# Editing an antibody against a VapC family toxin

The target is a type II toxin-antitoxin system VapC family toxin from Cyanophyceae.

Target sequence: MNVYVVDTHALAWFIGEDSRLSLQAEKILKGGELGTTQVLVPTLVLAEITHLVQKKRINVGIETVIERIDQSNGFTIIAFDFPILKAMLELPDCWDIHDRIIAATSLYYQAVLITRDNILRSYKNLNTIWD

Starting antibody Fv, with its heavy chain (HC) and light chain (LC) each numbered sequentially: VH: EVQLQESGPGLVKPSQSLSLTCTVTGYSITGRADWNWLRQLPGNKLEWMGYINYSGSTNYNPSLKRRISITRDTSKNQFFLQLNSVTTEDTATYYCARITSEGGAGMDYWGQGTSVTVSS VL: DIQMTQTTSSLSASLGDRVTISCRASQDINNYLNWYQQKPDGTVKLLIYYATSLASGVPSRFSGSGSGTDYSLTISNLDQDDIATYFCQQDLYYPFTFGGGTKLEIK

Here is the predicted structure of the unmutated complex.
């Protein structure tokens, strides 16, 4: 059973039922809701959703996201802590800080990162999935 | 093959409501897609107006939010635009379009467009 | 709202030429950029999605490039059927917004 880490837009699109979410990403995240897959949700992802949730930016509210995670058997919230910071320091320092933290979380837990981001998907030491 | 076709009156009087239908063939509107309305104003100004998604939830351009309503009839495989209190500034070509993940999350199928003039 | 700017409103080129159409976003859109072709009869077709990916059925002489705020559509081996207006569009944030279009003419 694979462990997954979800990035900000994938989670927001999943909760908001946005058709831009790939079919493969939706299947994995549905498994998280049913408890058949393990999906890690970084606290940075939740913080980004809080900042980006204005109706014009993304189509979902933070309260809805938190409630849905709490009701799901396969979603686990993961804090950004010192071990993950240490993993982040080994990643390219030219990357956006948010991407570094999310990627470091995935590397630390040996997880597959659910992301559409081409920079992250092209990095040879990171397992990613989108479609 | 998926096809979208706009229909409705080409002339609407100011202060009235504009009502358009998009008829979808070759794909169920309850399939995983967002069903969009757009318009092209004079000067090549394309404007996204909003969508209704496969579950029936809507999202509107804030510039139109008080005047716009998007609805659907799943039994007819159609979705609808209503724009209230129109003015001559609403004169445009109106398009419907589909977004799916398999189409790359862009608007992969468009209707042919229907011209609407708002005039007394 | 994210402003999309296509500073060139009209472009003339010869058959067989290579042309490049530019698009600039008012903020970083992280490759959430699509390109559309609008023919003179008003019909619209998706060419490129996610900045660089070719839509189904689109010839490989179309290509997209760019990152951040600056994006380009390149049309190689220009053909008579390429007479159209080309629009960029961002889909990172709502509302989705379009550039003003670049009309391509064959001289």
């Amino acid at each position: 059973m694979n462990v997954y880490v979800v990035d900000t837009h994938a989670l927001a699109w999943f909760i908001g039922e946005d058709s831009r979410l790939s079919l493969q990403a939706e299947k994995i995240l549905k498994g998280g809701e049913l408890g058949t897959t393990q999906v890690l949700v970084p606290t940075l992802v939740l913080a980004e959703i809080t900042h980006l949730v204005q109706k014009k930016r993304i189509n979902v509210g933070i309260e809805t996201v938190i409630e849905r995670i709490d009701q799901s058997n396969g979603f686990t919230i993961i804090a950004f802590d010192f071990p993950i910071l240490k993993a982040m320091l080994e990643l390219p320092d030219c990357w956006d800080i948010h991407d570094r933290i999310i990627a470091a979380t995935s590397l630390y837990y040996q997880a597959v990162l659910i992301t559409r981001d081409n920079i992250l998907r092209s990095y040879k030491n990171l397992n990613t999935i989108w479609d | 093959e998926v096809q979208l076709q706009e229909s409705g009156p080409g002339l609407v009087k100011p202060s009235q409501s504009l009502s358009l239908t998009c008829t979808v063939t070759g794909y169920s509107i309850t399939g995983r897609a967002d069903w969009n309305w757009l318009r092209q104003l004079p000067g090549n100004k394309l404007e996204w107006m909003g969508y209704i998604n496969y579950s029936g939830s809507t999202n509107y351009n804030p510039s139109l939010k008080r005047r716009i309503s998007i609805t659907r009839d799943t039994s007819k495989n159609q979705f609808f635009l209503q724009l209230n209190s129109v003015t001559t500034e609403d004169t445009a070509t109106y398009y419907c379009a589909r977004i799916t993940s398999e189409g790359g999350a862009g608007m992969d199928y468009w209707g042919q467009g229907t011209s609407v003039t708002v005039s007394s | 709202d994210i402003q999309m700017t296509q500073t060139t409103s009209s472009l003339s080129a010869s058959l067989g030429d290579r042309v490049t159409i530019s698009c600039r976003a008012s903020q970083d859109i992280n490759n959430y950029l699509n390109w559309y072709q609008q023919k003179p009869d008003g019909t619209v077709k998706l060419l490129i999605y996610y900045a660089t990916s070719l839509a189904s059925g689109v010839p490989s002489r179309f290509s997209g490039s760019g990152s951040g705020t600056d994006y380009s559509l390149t049309i190689s081996n220009l053909d008579q059927d390429d007479i159209a207006t080309y629009f960029c569009q961002q889909d990172l944030y709502y509302p989705f917004t379009f550039g003003g279009g670049t009309k391509l003419e064959i001289k």

Every structure and outcome here comes from a structure prediction model, and no binding was measured.

## The light-chain tyrosines

What happens when LC Y32W in CDR-L1 is combined with LC Y50R in CDR-L2? Neither tyrosine has a known partner, because the model cannot place the starting antibody reliably on the target. The candidate scores below the start, which remains the working design. With a larger ring at one site and a positive charge at the other, the placement is still uncertain, and neither edit can be singled out.

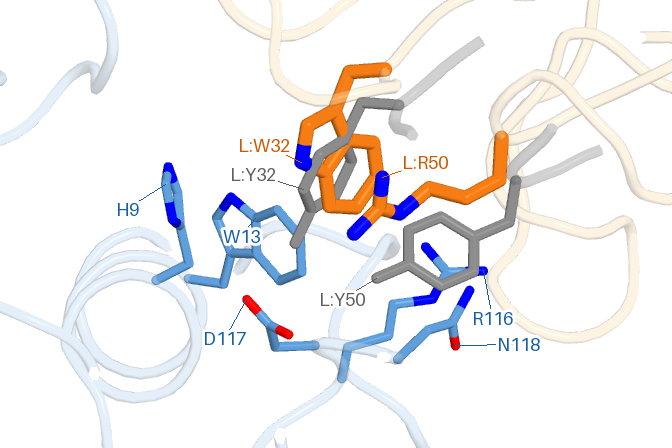
LC Y32W and Y50R are shown with target H9, W13, R116, D117 and N118, with old side chains in gray, new ones in orange and target residues in blue. Only one of the repeated predictions is pictured each time, with dashes for its possible hydrogen bonds; some don't hold up in repeat predictions, and the text doesn't count them.

How does HC A33S in CDR-H1 fare together with LC Y94R in CDR-L3? The old alanine and tyrosine have no dependable contacts. By the score, this pair is inferior to the working design. It adds a small hydroxyl and swaps an aromatic ring for a flexible cation, but yields no trustworthy pose from which to read a cause.

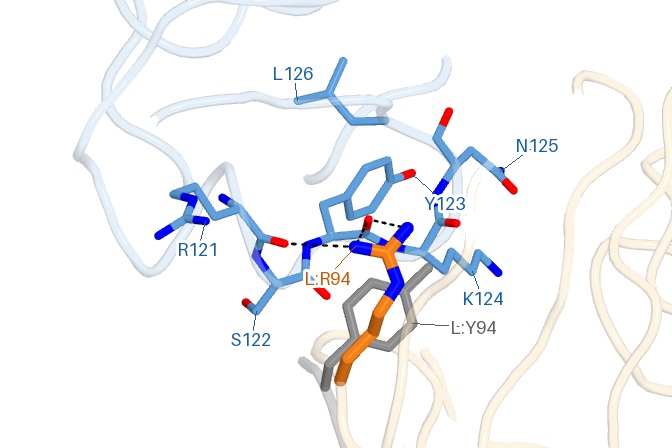
LC Y94R is shown with target R121, S122, Y123, K124, N125 and L126, with the old binder laid onto the new pose.

What does LC Y94R do alone? The tyrosine's partners are again unknown. This candidate also scores below the working design, and its position on the target stays unsettled. The arginine is therefore unfavorable even without HC A33S, while the serine's own effect remains open.

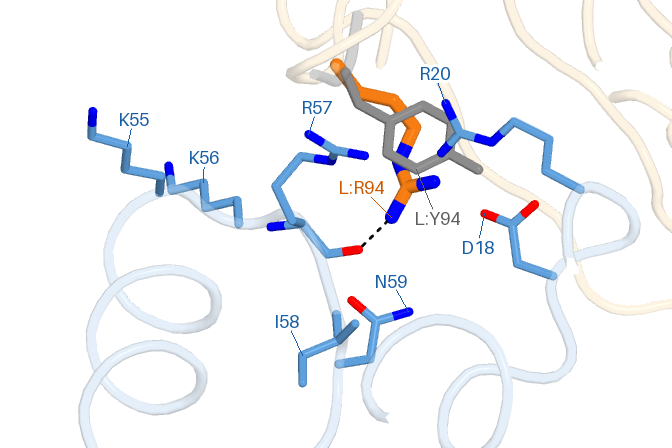
LC Y94R is shown with target D18, R20 and the stretch from K55 to N59.

And LC Y50R by itself? No contact can be assigned to the CDR-L2 tyrosine it replaces. The score falls below that of the working design. Arginine can form salt bridges but lacks tyrosine's broad, rigid ring, and without a reliable pose we cannot tell which difference matters. The effect of LC Y32W alone is still unknown.

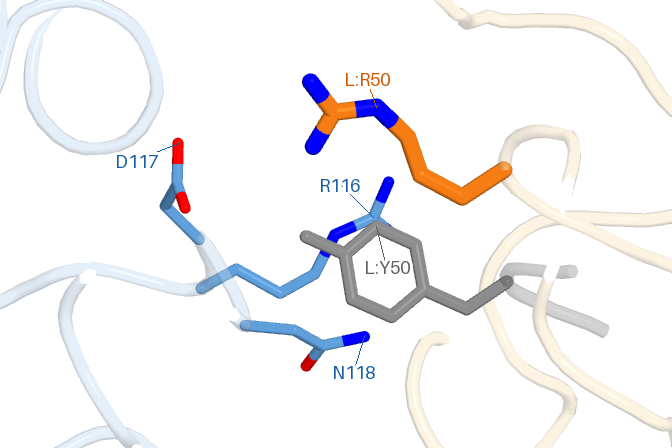
LC Y50R is shown with target R116, D117 and N118.

## The CDR3 loops and their neighbors

How does the antibody respond to HC S101V in CDR-H3? This serine has no established contact in the working design. The valine version is inferior by the score. Valine gives up a hydroxyl for a branched, nonpolar side chain, but the complex remains too uncertain to explain the result.

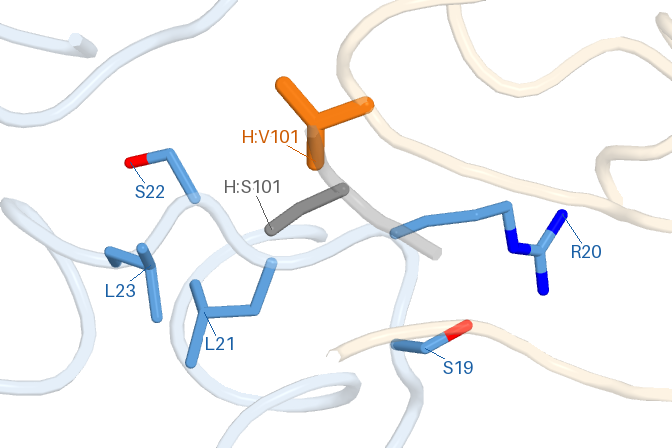
HC S101V is shown with target S19, R20, L21, S22 and L23.

What follows from HC I99G, near the base of the same loop? What the isoleucine touches is unresolved. The candidate scores below the working design and is no more clearly docked. Glycine removes the side chain and frees the backbone, so a looser loop is one possible reason, though no contacts support it.

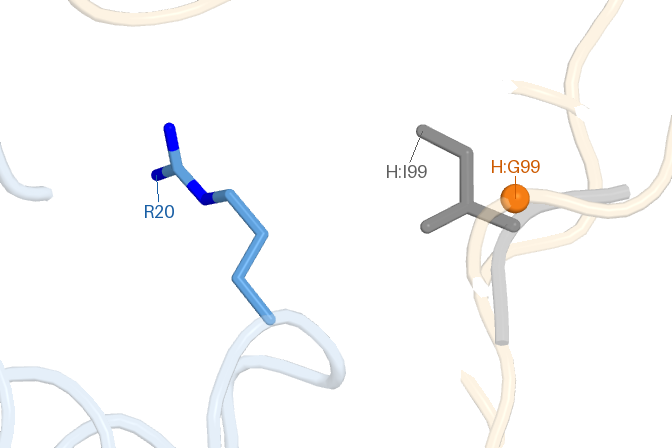
HC I99G is shown with target R20.

What if two CDR-L3 residues change together, as LC Y93M and LC F96L? Neither aromatic ring has a reliably modelled partner. The working design scores above this candidate. Methionine and leucine are hydrophobic but offer no flat ring face. The pose is still doubtful, and the loss cannot be divided between them.

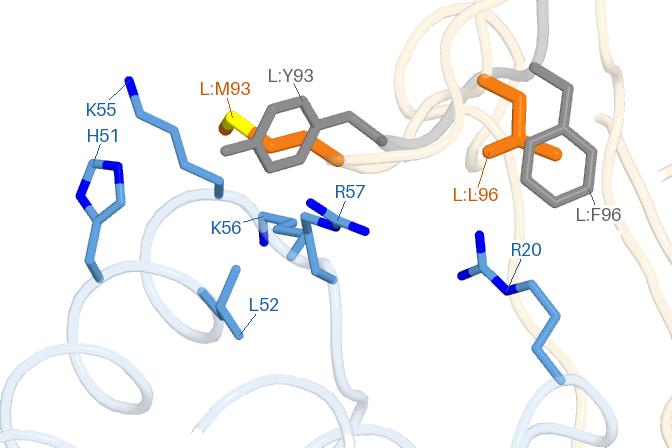
LC Y93M and F96L are shown with target R20, H51, L52, K55, K56 and R57.

Where does HC I99Y with LC Y94R land? Both original residues, one in each CDR3 loop, lack assignable contacts. The combination is inferior by the score, and no convincing pose emerges. Since LC Y94R already lowers the score alone, this says little about tyrosine at HC 99.

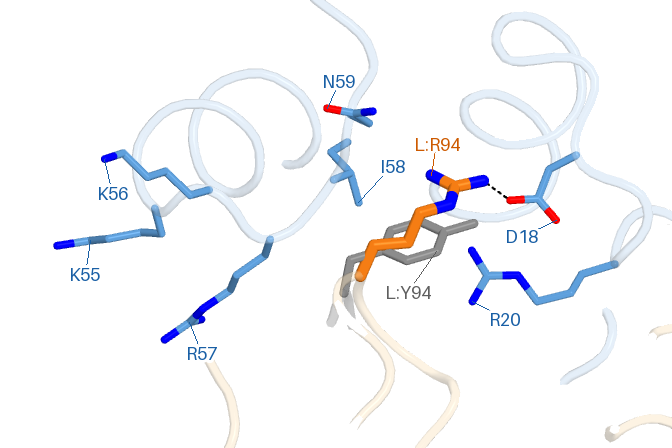
LC Y94R is shown with target D18, R20, K55, K56, R57, I58 and N59.

What comes of HC N59D in CDR-H2, HC S101G in CDR-H3 and LC Y32N in CDR-L1 all at once? The old residues cannot be placed against the target with any confidence. Together the edits score below the working design. They add a negative charge, remove a small side chain and replace a ring with an amide, and the uncertain model does not show which is responsible.

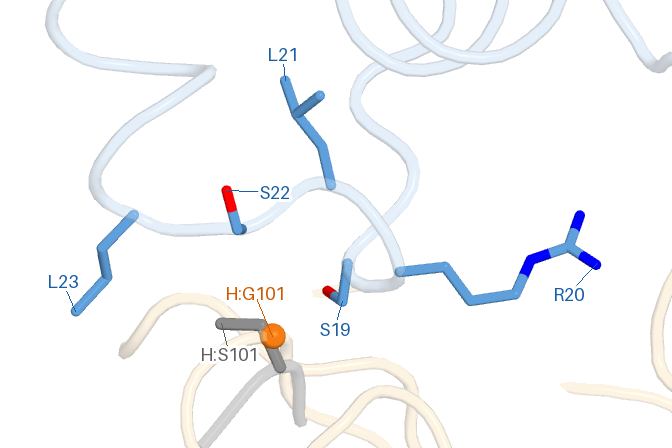
HC S101G is shown with target S19, R20, L21, S22 and L23.

How about HC T100L in CDR-H3? The threonine has no known partner on the target. By the score the candidate is inferior, so the starting sequence is still the working design. Leucine is larger and has no hydroxyl, but no dependable contacts are available to account for the drop.

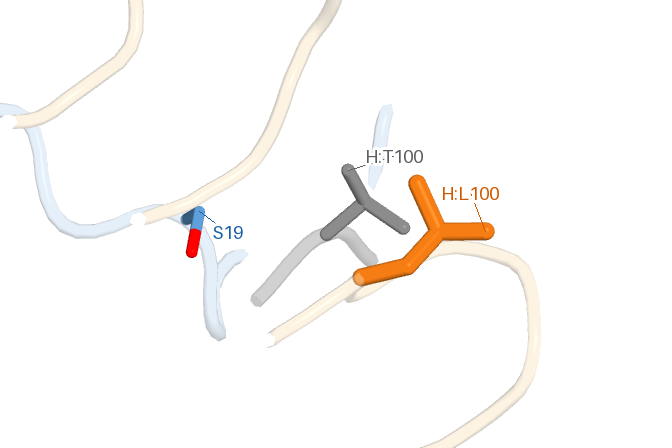
HC T100L is shown with target S19.

What is the effect of LC L92D in CDR-L3? The leucine has no contact that can be trusted. This candidate scores above the working design and takes its place. The model now settles on a pose, in which LC D92 forms a salt bridge with target R57. That arginine lies in a basic run with target K55 and K56, so a carboxylate probably helps to locate the loop in a way that neutral leucine cannot.

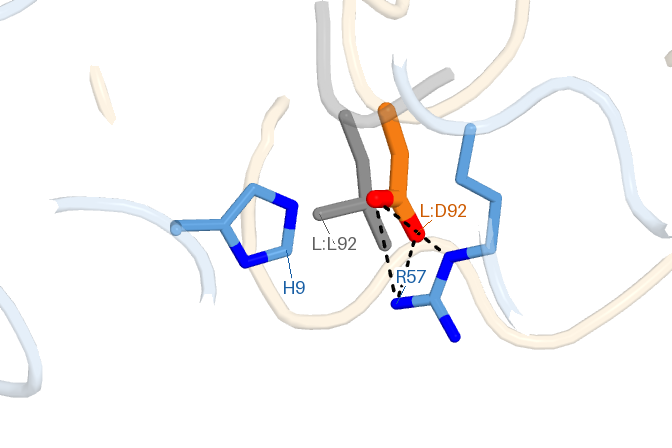
LC L92D is shown with target H9 and R57.

## The CDR1 and CDR2 loops and their neighbors

What happens when HC S55N, LC Y50D and LC F96K are added? In the working design, HC S55 in CDR-H2 hydrogen-bonds to target E17. LC Y50 in CDR-L2 rests against target R116 and N118, and LC F96 in CDR-L3 lies against target R20.

The candidate scores below the working design and is set aside. It no longer has a reliable pose. Lysine at LC 96 would bring a positive charge near target R20, and both LC edits remove rings that were packed against the target. Either could contribute, as could the longer side chain at HC 55, but the edits are not separated.

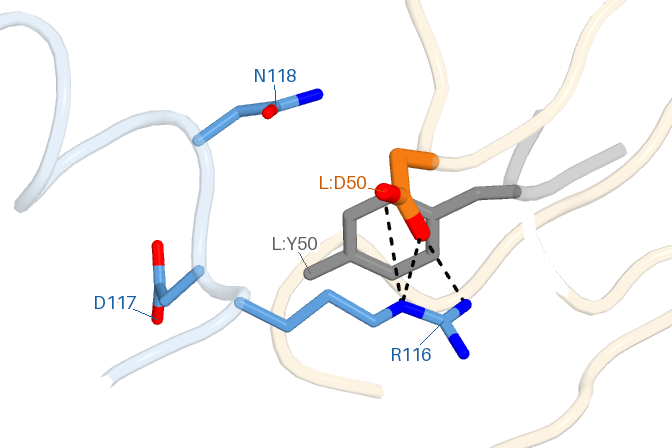
LC Y50D is shown with target R116, D117 and N118.

What about HC D34N in CDR-H1, HC N59Y in CDR-H2 and HC T100S in CDR-H3? HC D34 packs against target S19 and makes hydrogen bonds to it, but also sits close to the like charge of target D18. HC N59 only grazes target N59, which happens to share its number, and HC T100 just brushes target S19.

This candidate is far superior by the score, and all three edits enter the working design. HC N34 hydrogen-bonds to both target D18 and S19, including the backbone of S19. HC Y59 packs against target N59, while HC S100 remains marginal at target S19. Nearby, HC Y54 gains packing with target S19 and HC S55 with target E17. A backbone hydrogen bond to target S19 is lost at HC A33 and gained at HC I99.

A plausible reason is that asparagine keeps aspartate's shape while replacing repulsion with a hydrogen-bond donor. The tyrosine's longer reach may help too, and no single edit can take the credit.

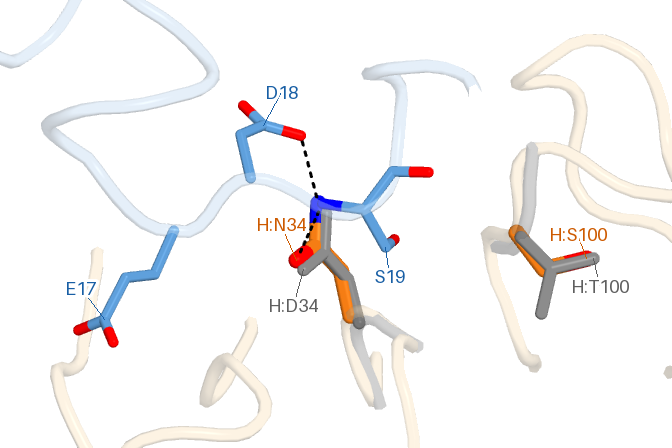
HC D34N and T100S are shown with target E17, D18 and S19.

How do HC S55G and LC Y32F fare as a pair? HC S55 in CDR-H2 now both hydrogen-bonds to and packs against target E17, and LC Y32 in CDR-L1 leans on target W13.

The pair scores above the working design and is carried forward. LC F32 packs against target H9 as well as W13. HC G55 keeps only a light touch on target E17, and HC G104 loses a backbone hydrogen bond to target R116. A ring without a hydroxyl may sit more comfortably beside the target's histidine and tryptophan, or glycine may ease the CDR-H2 turn. The contacts do not settle which, but the serine's hydrogen bond appears dispensable in this combination.

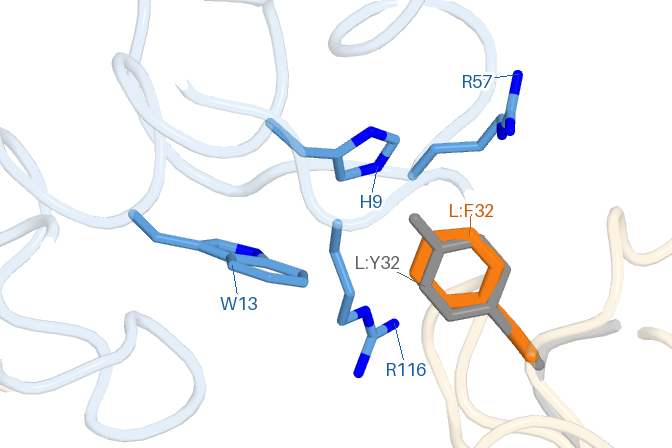
LC Y32F is shown with target H9, W13, R57 and R116.

What does HC N53H do in CDR-H2? The asparagine hydrogen-bonds to the backbone of target G16 and packs against target E17. The candidate scores far below the working design, which is kept, and the edited antibody has no dependable pose. Histidine can also donate a hydrogen bond, but its bulkier ring probably cannot match the amide's geometry so close to the target's backbone.

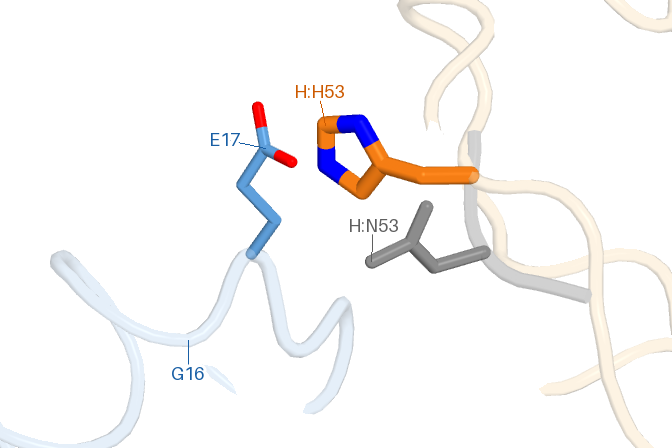
HC N53H is shown with target G16 and E17.

## The whole interface

The best design overall carries HC D34N, S55G, N59Y and T100S with LC Y32F and L92D. It scores far above the start, and its interface is predicted with confidence.

Final sequence: VH: EVQLQESGPGLVKPSQSLSLTCTVTGYSITGRANWNWLRQLPGNKLEWMGYINYGGSTYYNPSLKRRISITRDTSKNQFFLQLNSVTTEDTATYYCARISSEGGAGMDYWGQGTSVTVSS VL: DIQMTQTTSSLSASLGDRVTISCRASQDINNFLNWYQQKPDGTVKLLIYYATSLASGVPSRFSGSGSGTDYSLTISNLDQDDIATYFCQQDDYYPFTFGGGTKLEIK

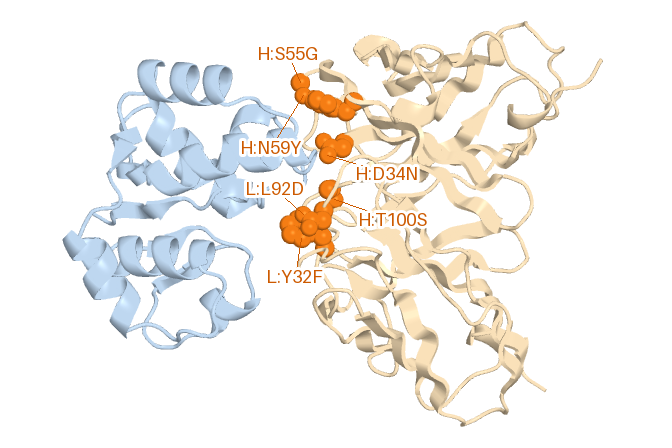
The whole final complex is shown with the target in pale blue, the binder in pale orange and the side chains that differ from the start as orange spheres.

Along the target's stretch from G16 to S22, the predictions favor compact, neutral hydrogen-bonding groups. Asparagine suits HC 34 beside target D18 and S19, and HC 53 beside target G16. HC Y51 also bonds to target D18, and the backbones of HC I99 and S101 engage target S19. Just beyond, HC R32 forms a salt bridge with target E26, which also takes a hydrogen bond from HC Y54.

At the target's K55 to N59 segment, they favor an acid at LC 92 for target R57, with tyrosines alongside. LC Y93 packs against target K55 and R57, and HC Y59 against target N59. LC Y94 lies along target R57 to N59 and hydrogen-bonds to target R20, N59 and the backbone of K56. Rings also cover target H9 and W13 (LC F32), R116 and N118 (LC Y50), and R20 (LC F96).

The predictions argue against histidine at HC 53 and, more tentatively, an acid next to target D18. Arginine at LC 50 or 94, glycine at HC 99, leucine at HC 100 and valine at HC 101 each lower the score too, though only in a background with no reliable pose. Overall, the modelled interface favors keeping its aromatic rings, meeting target R57 with a negative charge and offering small, uncharged polar groups to target G16 through S19.